Reading a nanobody interface on a DUF1949 domain

A phenylalanine sits on a strand of the target, a DUF1949 domain-containing protein from Acetobacteraceae, surrounded by small and acidic residues. The starting nanobody is modeled against this patch. All structures here are computed, so every effect on binding is a prediction and not a measurement.

Target sequence: GGLVRAYGGTAAECLRTAPSRPLVPMCGLTFHCGFSEHALMRARLLAMDATIEAETFGADGVDLRITLPQAREEEARARITDITRGQAVIRVVEDPDPETH

Starting nanobody: QVQLQESGGGTVQPGGSLKLSCSAAPERTLSRLNVGWFRQAPGQEREFVAGISNILDRPYYADSVKGRFTISRDNAMNAVYLQMNSVKAEDTAVYYCAALKDSGSIRKAEHYSYWGQGTQVTVSS

A model of the two together, with the target as the first chain:
């Protein structure tokens, strides 16, 4: 729903009933980065309010799944591309909601 | 609540090939998990063989099997496979399929929450 208070009503009657689901469309991205890029990658993505949903550490680097508002997808892609010097292949996750975890 | 079952183990000659399968229940669960193959020979520690991430389907291999083994995922079948080529006597072991939810190191057995019962692979001339 739209506004949390519209669903939850007053503090006395609607407490705990109105989940604050963002109205902003979200997107998910997956990509790989090297270990040397990982700390900067996390810092830059968290600074733009992306959520890091999962990280898989392998022999040569880290696979990442992130979510962020769809309006900021291009900005995130640019940061990932810059940090990885164009090496990252960025894919879009069709359903970024946590239900897949 | 993921149940893993390995199959495909058996006896194979050195230089030969064998394909192991890891299937899961409930359906459509392996696509959401990192999946790894580990092996254990008698008297040895369990060691990482190969893994495939749930994020990018990116494969990872132990150095001892790189170029000889191939891991793959088939989400429609809810299965992961380990194709073993050019097998050596040193590949003789019980092979375990394991699954790791969310974040972790694909090579570290202690990060895996779900384990199969194991399937024996014996390489003998």
């Amino acid at each position: 729903g739209g506004l949390v208070r519209a669903y939850g009503g007053t503090a006395a009657e609607c407490l705990r009933t109105a989940p604050s689901r963002p109205l902003v469309p979200m997107c998910g991205l997956t990509f790989h980065c090297g270990f040397s890029e990982h700390a900067l990658m996390r810092a830059r993505l968290l600074a733009m309010d992306a959520t890091i949903e999962a990280e898989t550490f392998g022999a040569d680097g880290v696979d990442l799944r992130i979510t962020l508002p769809q309006a900021r997808e291009e900005e995130a892609r640019a940061r990932i591309t810059d940090i990885t010097r164009g090496q990252a292949v960025i894919r879009v996750v069709e359903d970024p909601d946590p239900e897949t975890h | 609540q993921v149940q893993l079952q390995e199959s495909g183990g058996g006896t194979v000659q050195p230089g030969g090939s064998l394909k192991l399968s890891c299937s899961a229940a409930p359906e459509r669960t392996l696509s959401r998990l990192n999946v790894g193959w580990f092996r254990q020979a008698p008297g040895q520690e369990r060691e990482f063989v190969a893994g495939i991430s749930n994020i990018l389907d990116r494969p990872y291999y132990a150095d001892s099997v790189k170029g000889r083994f191939t891991i793959s995922r088939d989400n429609a079948m809810n299965a992961v496979y380990l194709q073993m080529n050019s097998v050596k006597a040193e590949d003789t072991a019980v092979y375990y399929c394991a699954a790791l939810k969310d974040s972790g190191s694909i090579r570290k057995a202690e990060h895996y929450s779900y384990w199969g019962q194991g399937t024996q692979v014996t390489v003998s001339s």

Numbering runs sequentially along each chain, with no antibody scheme. The binder's CDR2 loop lies across target Thr30, His32 and Asp63, while CDR3 hydrogen-bonds to the backbone of target Glu55 and Phe57. Each trial mutates the current lead, initially the starting nanobody.

Trial 1 makes L56E and S103E. Binder Leu56 packs against target Thr30, Phe31, His32 and Asp63, and binder Ser103 hydrogen-bonds to the backbone of target Glu55. What do two glutamates do here?

Prediction: Computed binding goes down sharply, and both are discarded. No reliable pose emerges. Repulsion from the acidic patch is plausible, though neither mutation is tested alone.

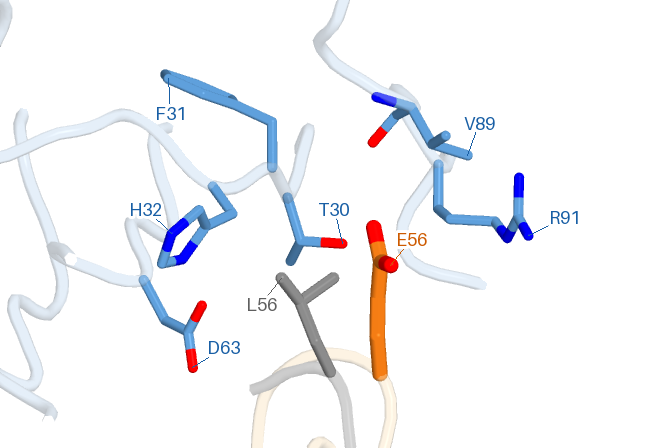
L56E near target Thr30, Phe31, His32 and Asp63, with the old side chain gray, the new one orange and target residues blue. Each close-up shows one of several predicted models, with close polar atoms joined by dashes; the text follows the consensus of the predictions, so the two can differ.

Trial 2 combines D102P, S105N and R107L in CDR3. Binder Asp102 grazes target residues 54 to 56, binder Ser105 grazes target Phe57, and binder Arg107 rests on target Ala59. How does the loop respond?

Prediction: A large predicted gain makes this the current lead. The binder's Pro102 backbone hydrogen-bonds to target Thr56, its Asn105 packs on target Phe57, and its Leu107 covers target Gly58 and Ala59. Binder Asn54 also gains a hydrogen bond to target Arg65. A closer fit along the strand probably helps, but the credit cannot be divided.

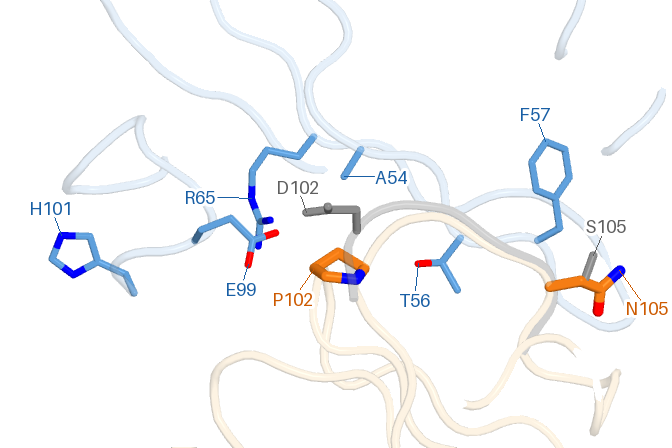
D102P and S105N near target Ala54, Thr56 and Phe57.

Trial 3 makes N34Y in CDR1. Binder Asn34 touches and hydrogen-bonds to target Thr56. What happens with an aromatic ring there?

Prediction: The design is predicted to bind much more weakly and is dropped. The tyrosine touches target Thr56 without the hydrogen bond, and several CDR2 contacts disappear, suggesting that its bulk disturbs the fit.

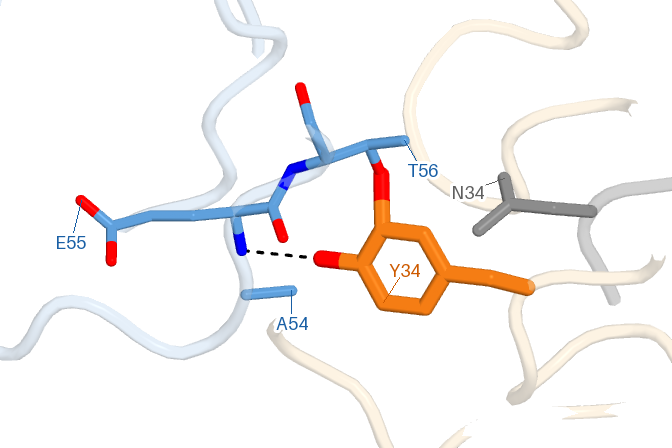
N34Y beside target Ala54, Glu55 and Thr56.

Trial 4 makes S103T. Binder Ser103 hydrogen-bonds to the backbone of target Glu55. Does an added methyl group matter?

Prediction: Computed binding goes up, and Thr103 joins the current lead. The same bond persists, so the contacts do not explain the gain. Threonine's branched side chain may favor an extended backbone.

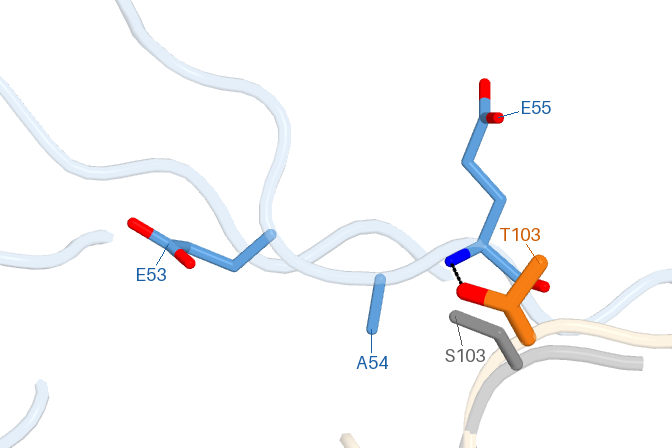
S103T beside target Glu53, Ala54 and Glu55.

Trial 5 pairs R58G with I106L. Binder Arg58 packs on target His32 and Asp63 and forms a salt bridge with target Asp60. Binder Ile106 touches target Thr56 and bonds backbone to backbone with target Phe57. How does the pair fare?

Prediction: This is a predicted loss, and neither is kept. Leucine preserves the isoleucine's contacts, while glycine makes no lasting ones. The missing arginine is the likelier cause, though it is not isolated.

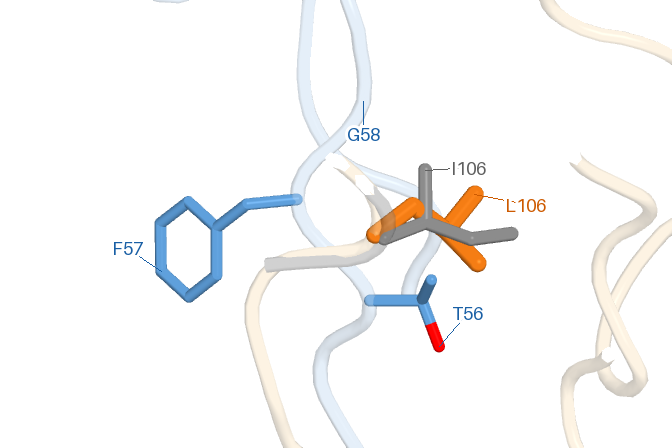
I106L beside target Thr56, Phe57 and Gly58.

Trial 6 makes N54A in CDR2. Binder Asn54 hydrogen-bonds to target Arg65. What follows from trimming it to a methyl group?

Prediction: The design is predicted to bind more tightly and becomes the current lead. The alanine has no persistent target contact, so the gain is unexplained. A hydrogen bond can be worth little when water offers both partners an alternative.

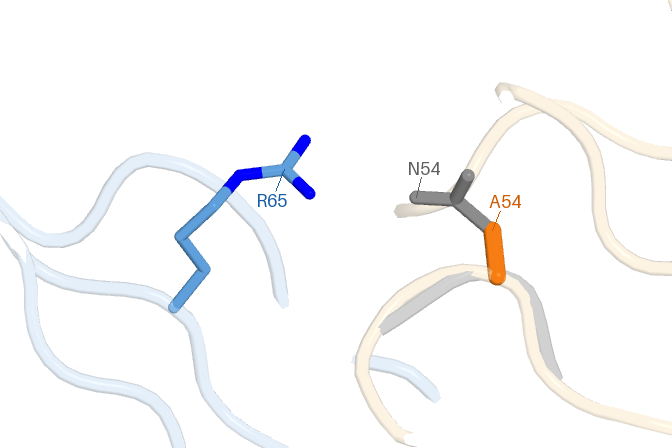
N54A near target Arg65.

Trial 7 combines N34Y and Y60R. Binder Asn34 bonds to target Thr56, while binder Tyr60 lies on target Gly58 and Ala59 and hydrogen-bonds to target Asp63. What does adding a positive charge alongside the ring do?

Prediction: Computed binding goes down steeply, and the lead stands. The new arginine forms salt bridges with target Asp60 and Asp63, but the pose shifts and binder Arg32 approaches the like-charged target Arg65. N34Y alone already gives a large predicted loss, so Y60R cannot be judged separately.

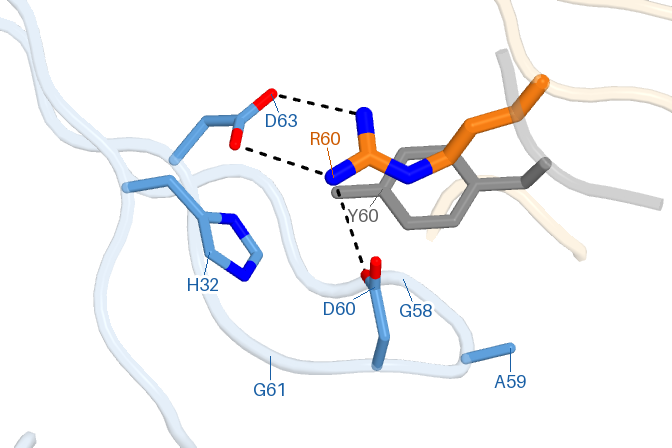
Y60R near target Gly58, Ala59, Asp60 and Asp63.

Trial 8 makes G104H. Binder Gly104 forms backbone hydrogen bonds with target Glu55 and Phe57. How does a side chain affect this pairing?

Prediction: The predicted loss is large, so glycine stays. Histidine keeps only the bond to target Phe57, and binder Pro102 picks up one to target Glu55. Close pairing here probably needs glycine's small size or backbone freedom.

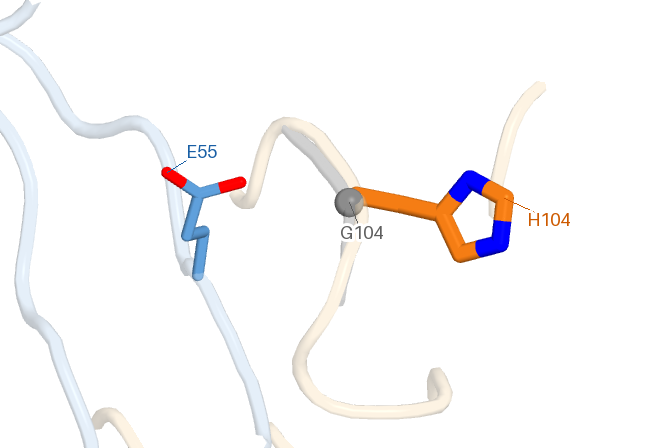
G104H beside target Glu55.

Trial 9 makes S53Q and T103L. Binder Ser53 hydrogen-bonds to target Asp63, and binder Thr103 to the backbone of target Glu55. What comes of two longer side chains?

Prediction: The design is predicted to bind far more weakly and is set aside. Each new residue merely packs against its old partner, and binder Ile55 loses part of its footprint. Lost hydroxyl bonds and crowding could both contribute.

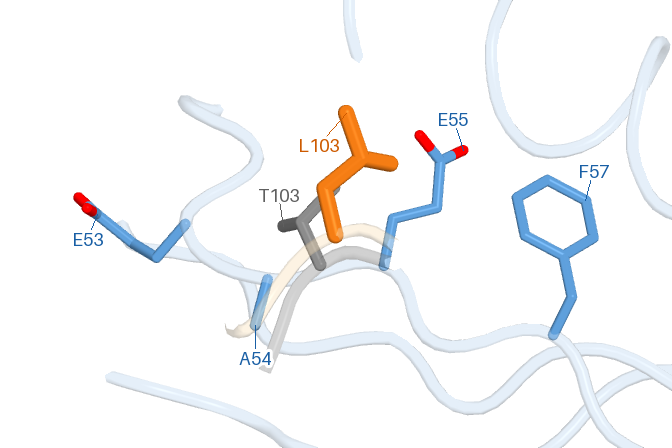
T103L near target Glu53, Ala54, Glu55 and Phe57.

Trial 10 combines I55V, T103A and I106T. Binder Ile55 nestles among target Thr30, Ala54, Glu55, Asp63, Leu64 and Arg65. Binder Thr103 and Ile106 bond to the backbone of target Glu55 and Phe57, respectively. What if all three shrink?

Prediction: Computed binding goes down greatly, and none is retained. With no trustworthy pose, one can only suspect that thinning both loops' contacts together is too costly.

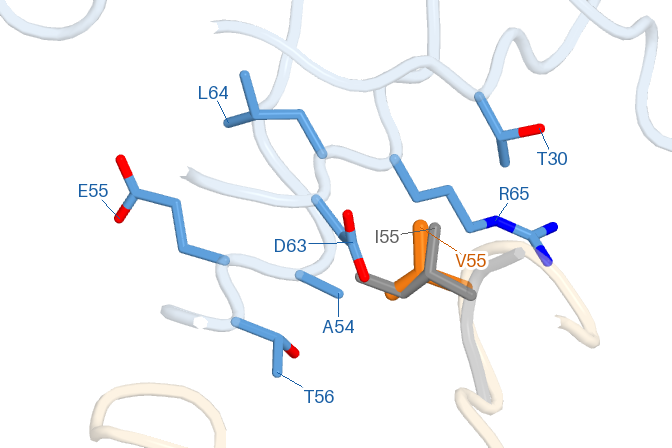
I55V among target Thr30, Ala54, Glu55, Asp63, Leu64 and Arg65.

Trial 11 makes D57G. Binder Asp57 lies in CDR2 without a stable target contact. Does removing its charge matter?

Prediction: Computed binding is about unchanged, and the lead stays. Glycine makes no steady contact either, and although nearby contacts rearrange, the gains and losses seem to balance.

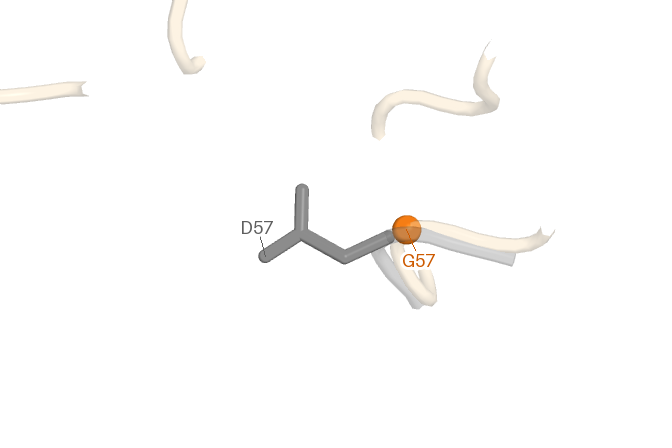
D57G, with no target residue close enough to draw.

Trial 12 pairs D57G with K101R in CDR3. Neither binder Asp57 nor Lys101 holds on to the target. What does the arginine add?

Prediction: There is no clear predicted gain or loss, and neither is adopted. Both new residues remain without steady contacts, which probably explains the tolerance.

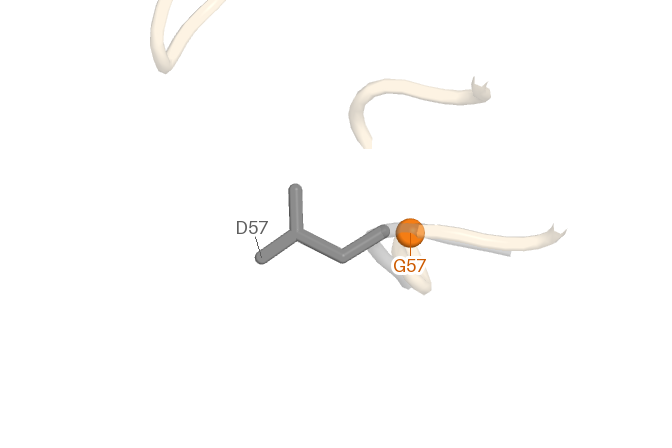
D57G in the double mutant, with no target residue near enough to show.

Trial 13 makes R58Y and P102A. Binder Arg58 packs on target His32 and Asp63, hydrogen-bonds to that histidine and pairs with target Asp60. The binder's Pro102 backbone bonds to target Thr56. How do the replacements compare?

Prediction: A large predicted loss leaves the lead in place. Alanine keeps the backbone bond. Tyrosine touches all three of the arginine's partners and hydrogen-bonds to target Asp60, but loses the salt bridge and the histidine bond. The lost charge is a likely, unproven cause.

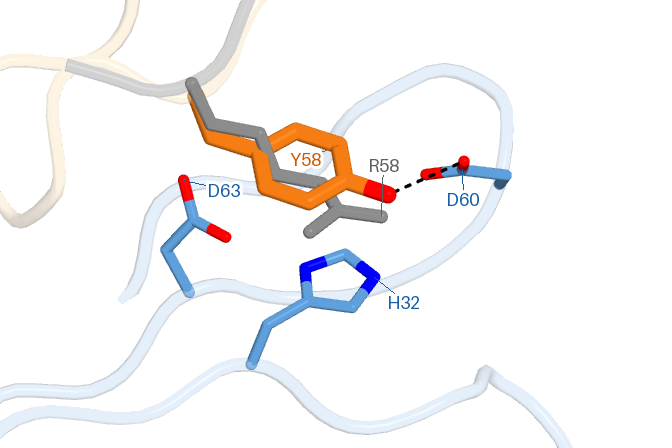
R58Y near target His32, Asp60 and Asp63.

Trial 14 combines Y60W and L100M. Binder Tyr60 covers target Gly58 and Ala59 and bonds to target Asp63, while binder Leu100 has no lasting contact. What does a larger ring do in this company?

Prediction: Computed binding goes up, and both enter the current lead. Tryptophan extends the packing to target Thr56 and hydrogen-bonds to target Asp60, while binder Arg58 moves its salt bridge to target Asp63. Methionine makes no steady contact, so the broader ring is the likelier contributor, though it is not tested alone.

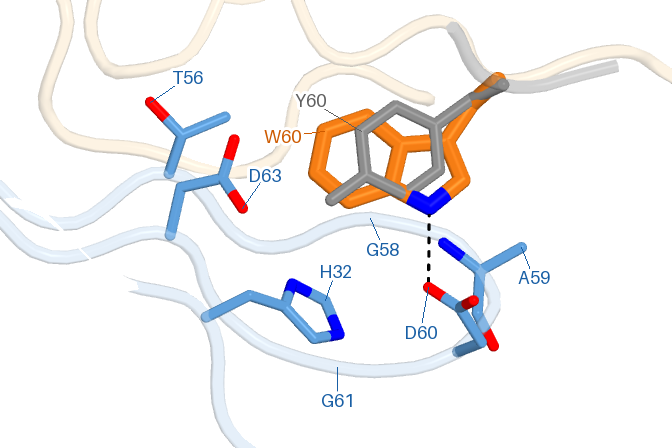
Y60W near target Thr56, Gly58, Ala59, Asp60 and Asp63.

Trial 15 makes P102G. Binder Pro102 now packs on target Ala54 and bonds through its backbone to target Thr56. How much does its ring matter?

Prediction: Computed binding holds about level, and proline stays. Glycine loses the packing but retains one backbone bond to target Thr56, suggesting that the ring is dispensable.

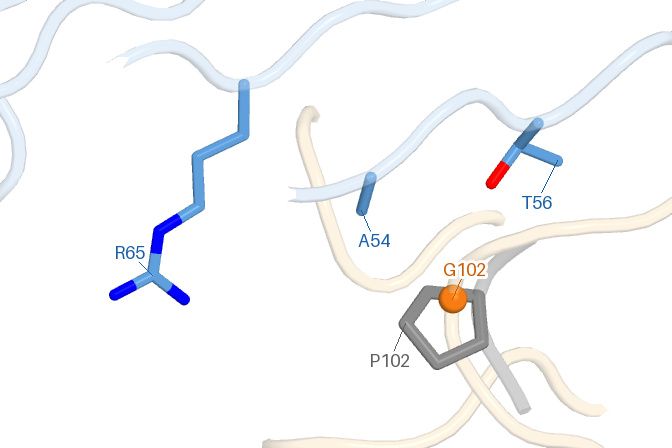
P102G near target Ala54, Thr56 and Arg65.

Trial 16 makes I55P. Binder Ile55 spans target Thr30, Ala54, Glu55 and residues 63 to 65. How does another nonpolar residue fit?

Prediction: The design is predicted to bind more weakly and is not kept. Proline touches only target Thr30 and Arg65, apparently lacking the reach to fill the space.

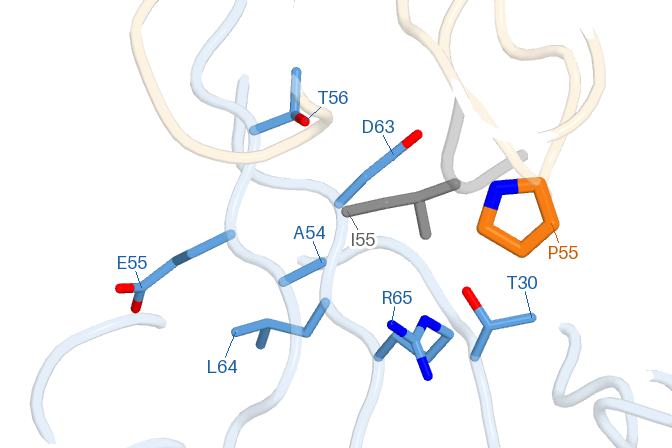
I55P among target Thr30, Ala54, Glu55, Asp63, Leu64 and Arg65.

Trial 17 pairs R32K with S53Q. Binder Arg32 forms a salt bridge with target Asp97, and binder Ser53 hydrogen-bonds to target Asp63. What do these polar exchanges bring?

Prediction: They bring a large predicted loss and are discarded. Lysine finds no steady partner, and glutamine packs on target Thr56 and Asp63 without the hydrogen bond. Both trials containing S53Q fare poorly, which implicates it without isolating it.

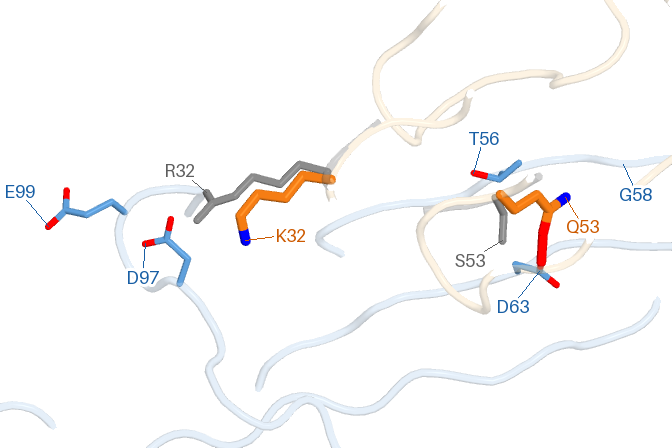
S53Q and R32K near target Thr56, Asp63, Asp97 and Glu99.

Trial 18 makes N34T and L107S. Binder Asn34 hydrogen-bonds to target Thr56, and binder Leu107 covers target Gly58 and Ala59. What happens with two small hydroxyl residues?

Prediction: Computed binding barely moves, and the lead is unchanged. Threonine only brushes target Thr56 and serine makes no steady contact. New packing by binder Ser53 and Trp60 may compensate. This supports bulk, more than the lost bond, as the trouble with N34Y.

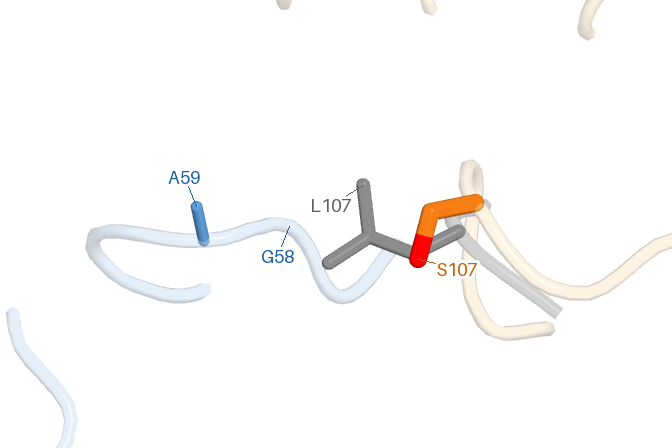
L107S near target Gly58 and Ala59.

The best design overall comes from trial 14 and carries N54A, Y60W, L100M, D102P, S103T, S105N and R107L. It has a confidently modeled interface and is predicted to bind much more tightly than the start.

Final nanobody: QVQLQESGGGTVQPGGSLKLSCSAAPERTLSRLNVGWFRQAPGQEREFVAGISAILDRPWYADSVKGRFTISRDNAMNAVYLQMNSVKAEDTAVYYCAAMKPTGNILKAEHYSYWGQGTQVTVSS

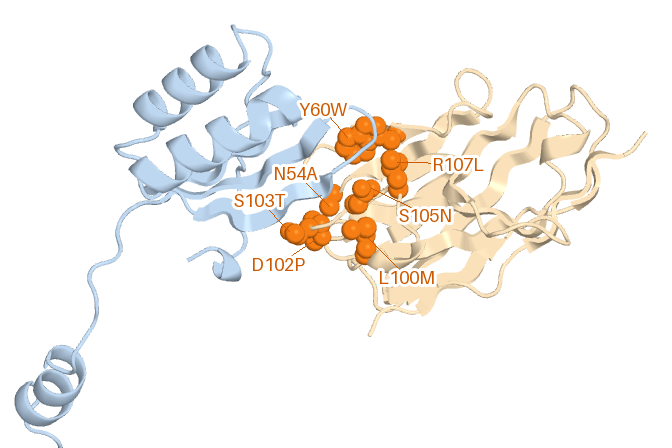
The final complex, with the target pale blue, the binder pale orange and side chains that differ from the start as orange spheres.

The predictions favor a binder whose CDR3 follows the backbone of target Glu55 to Phe57, with threonine at binder position 103, glycine at 104 and a backbone bond from 106. In CDR2, they favor isoleucine at 55 to fill the space between target Thr30 and Arg65, and alanine over asparagine at 54. Combined mutations give less certain support for serine at binder position 53 and arginine at 58 facing target Asp63, leucine at 56 against target Phe31 and His32, and tryptophan at 60 over target Gly58 and Ala59.

Binder positions 57, 101, 102 and 107 appear tolerant of the changes tried. The predictions argue against bulk at binder positions 34 and 104, proline at 55 and, more tentatively, glutamine at 53, loss of the charge at 58 and added glutamates facing this acidic site.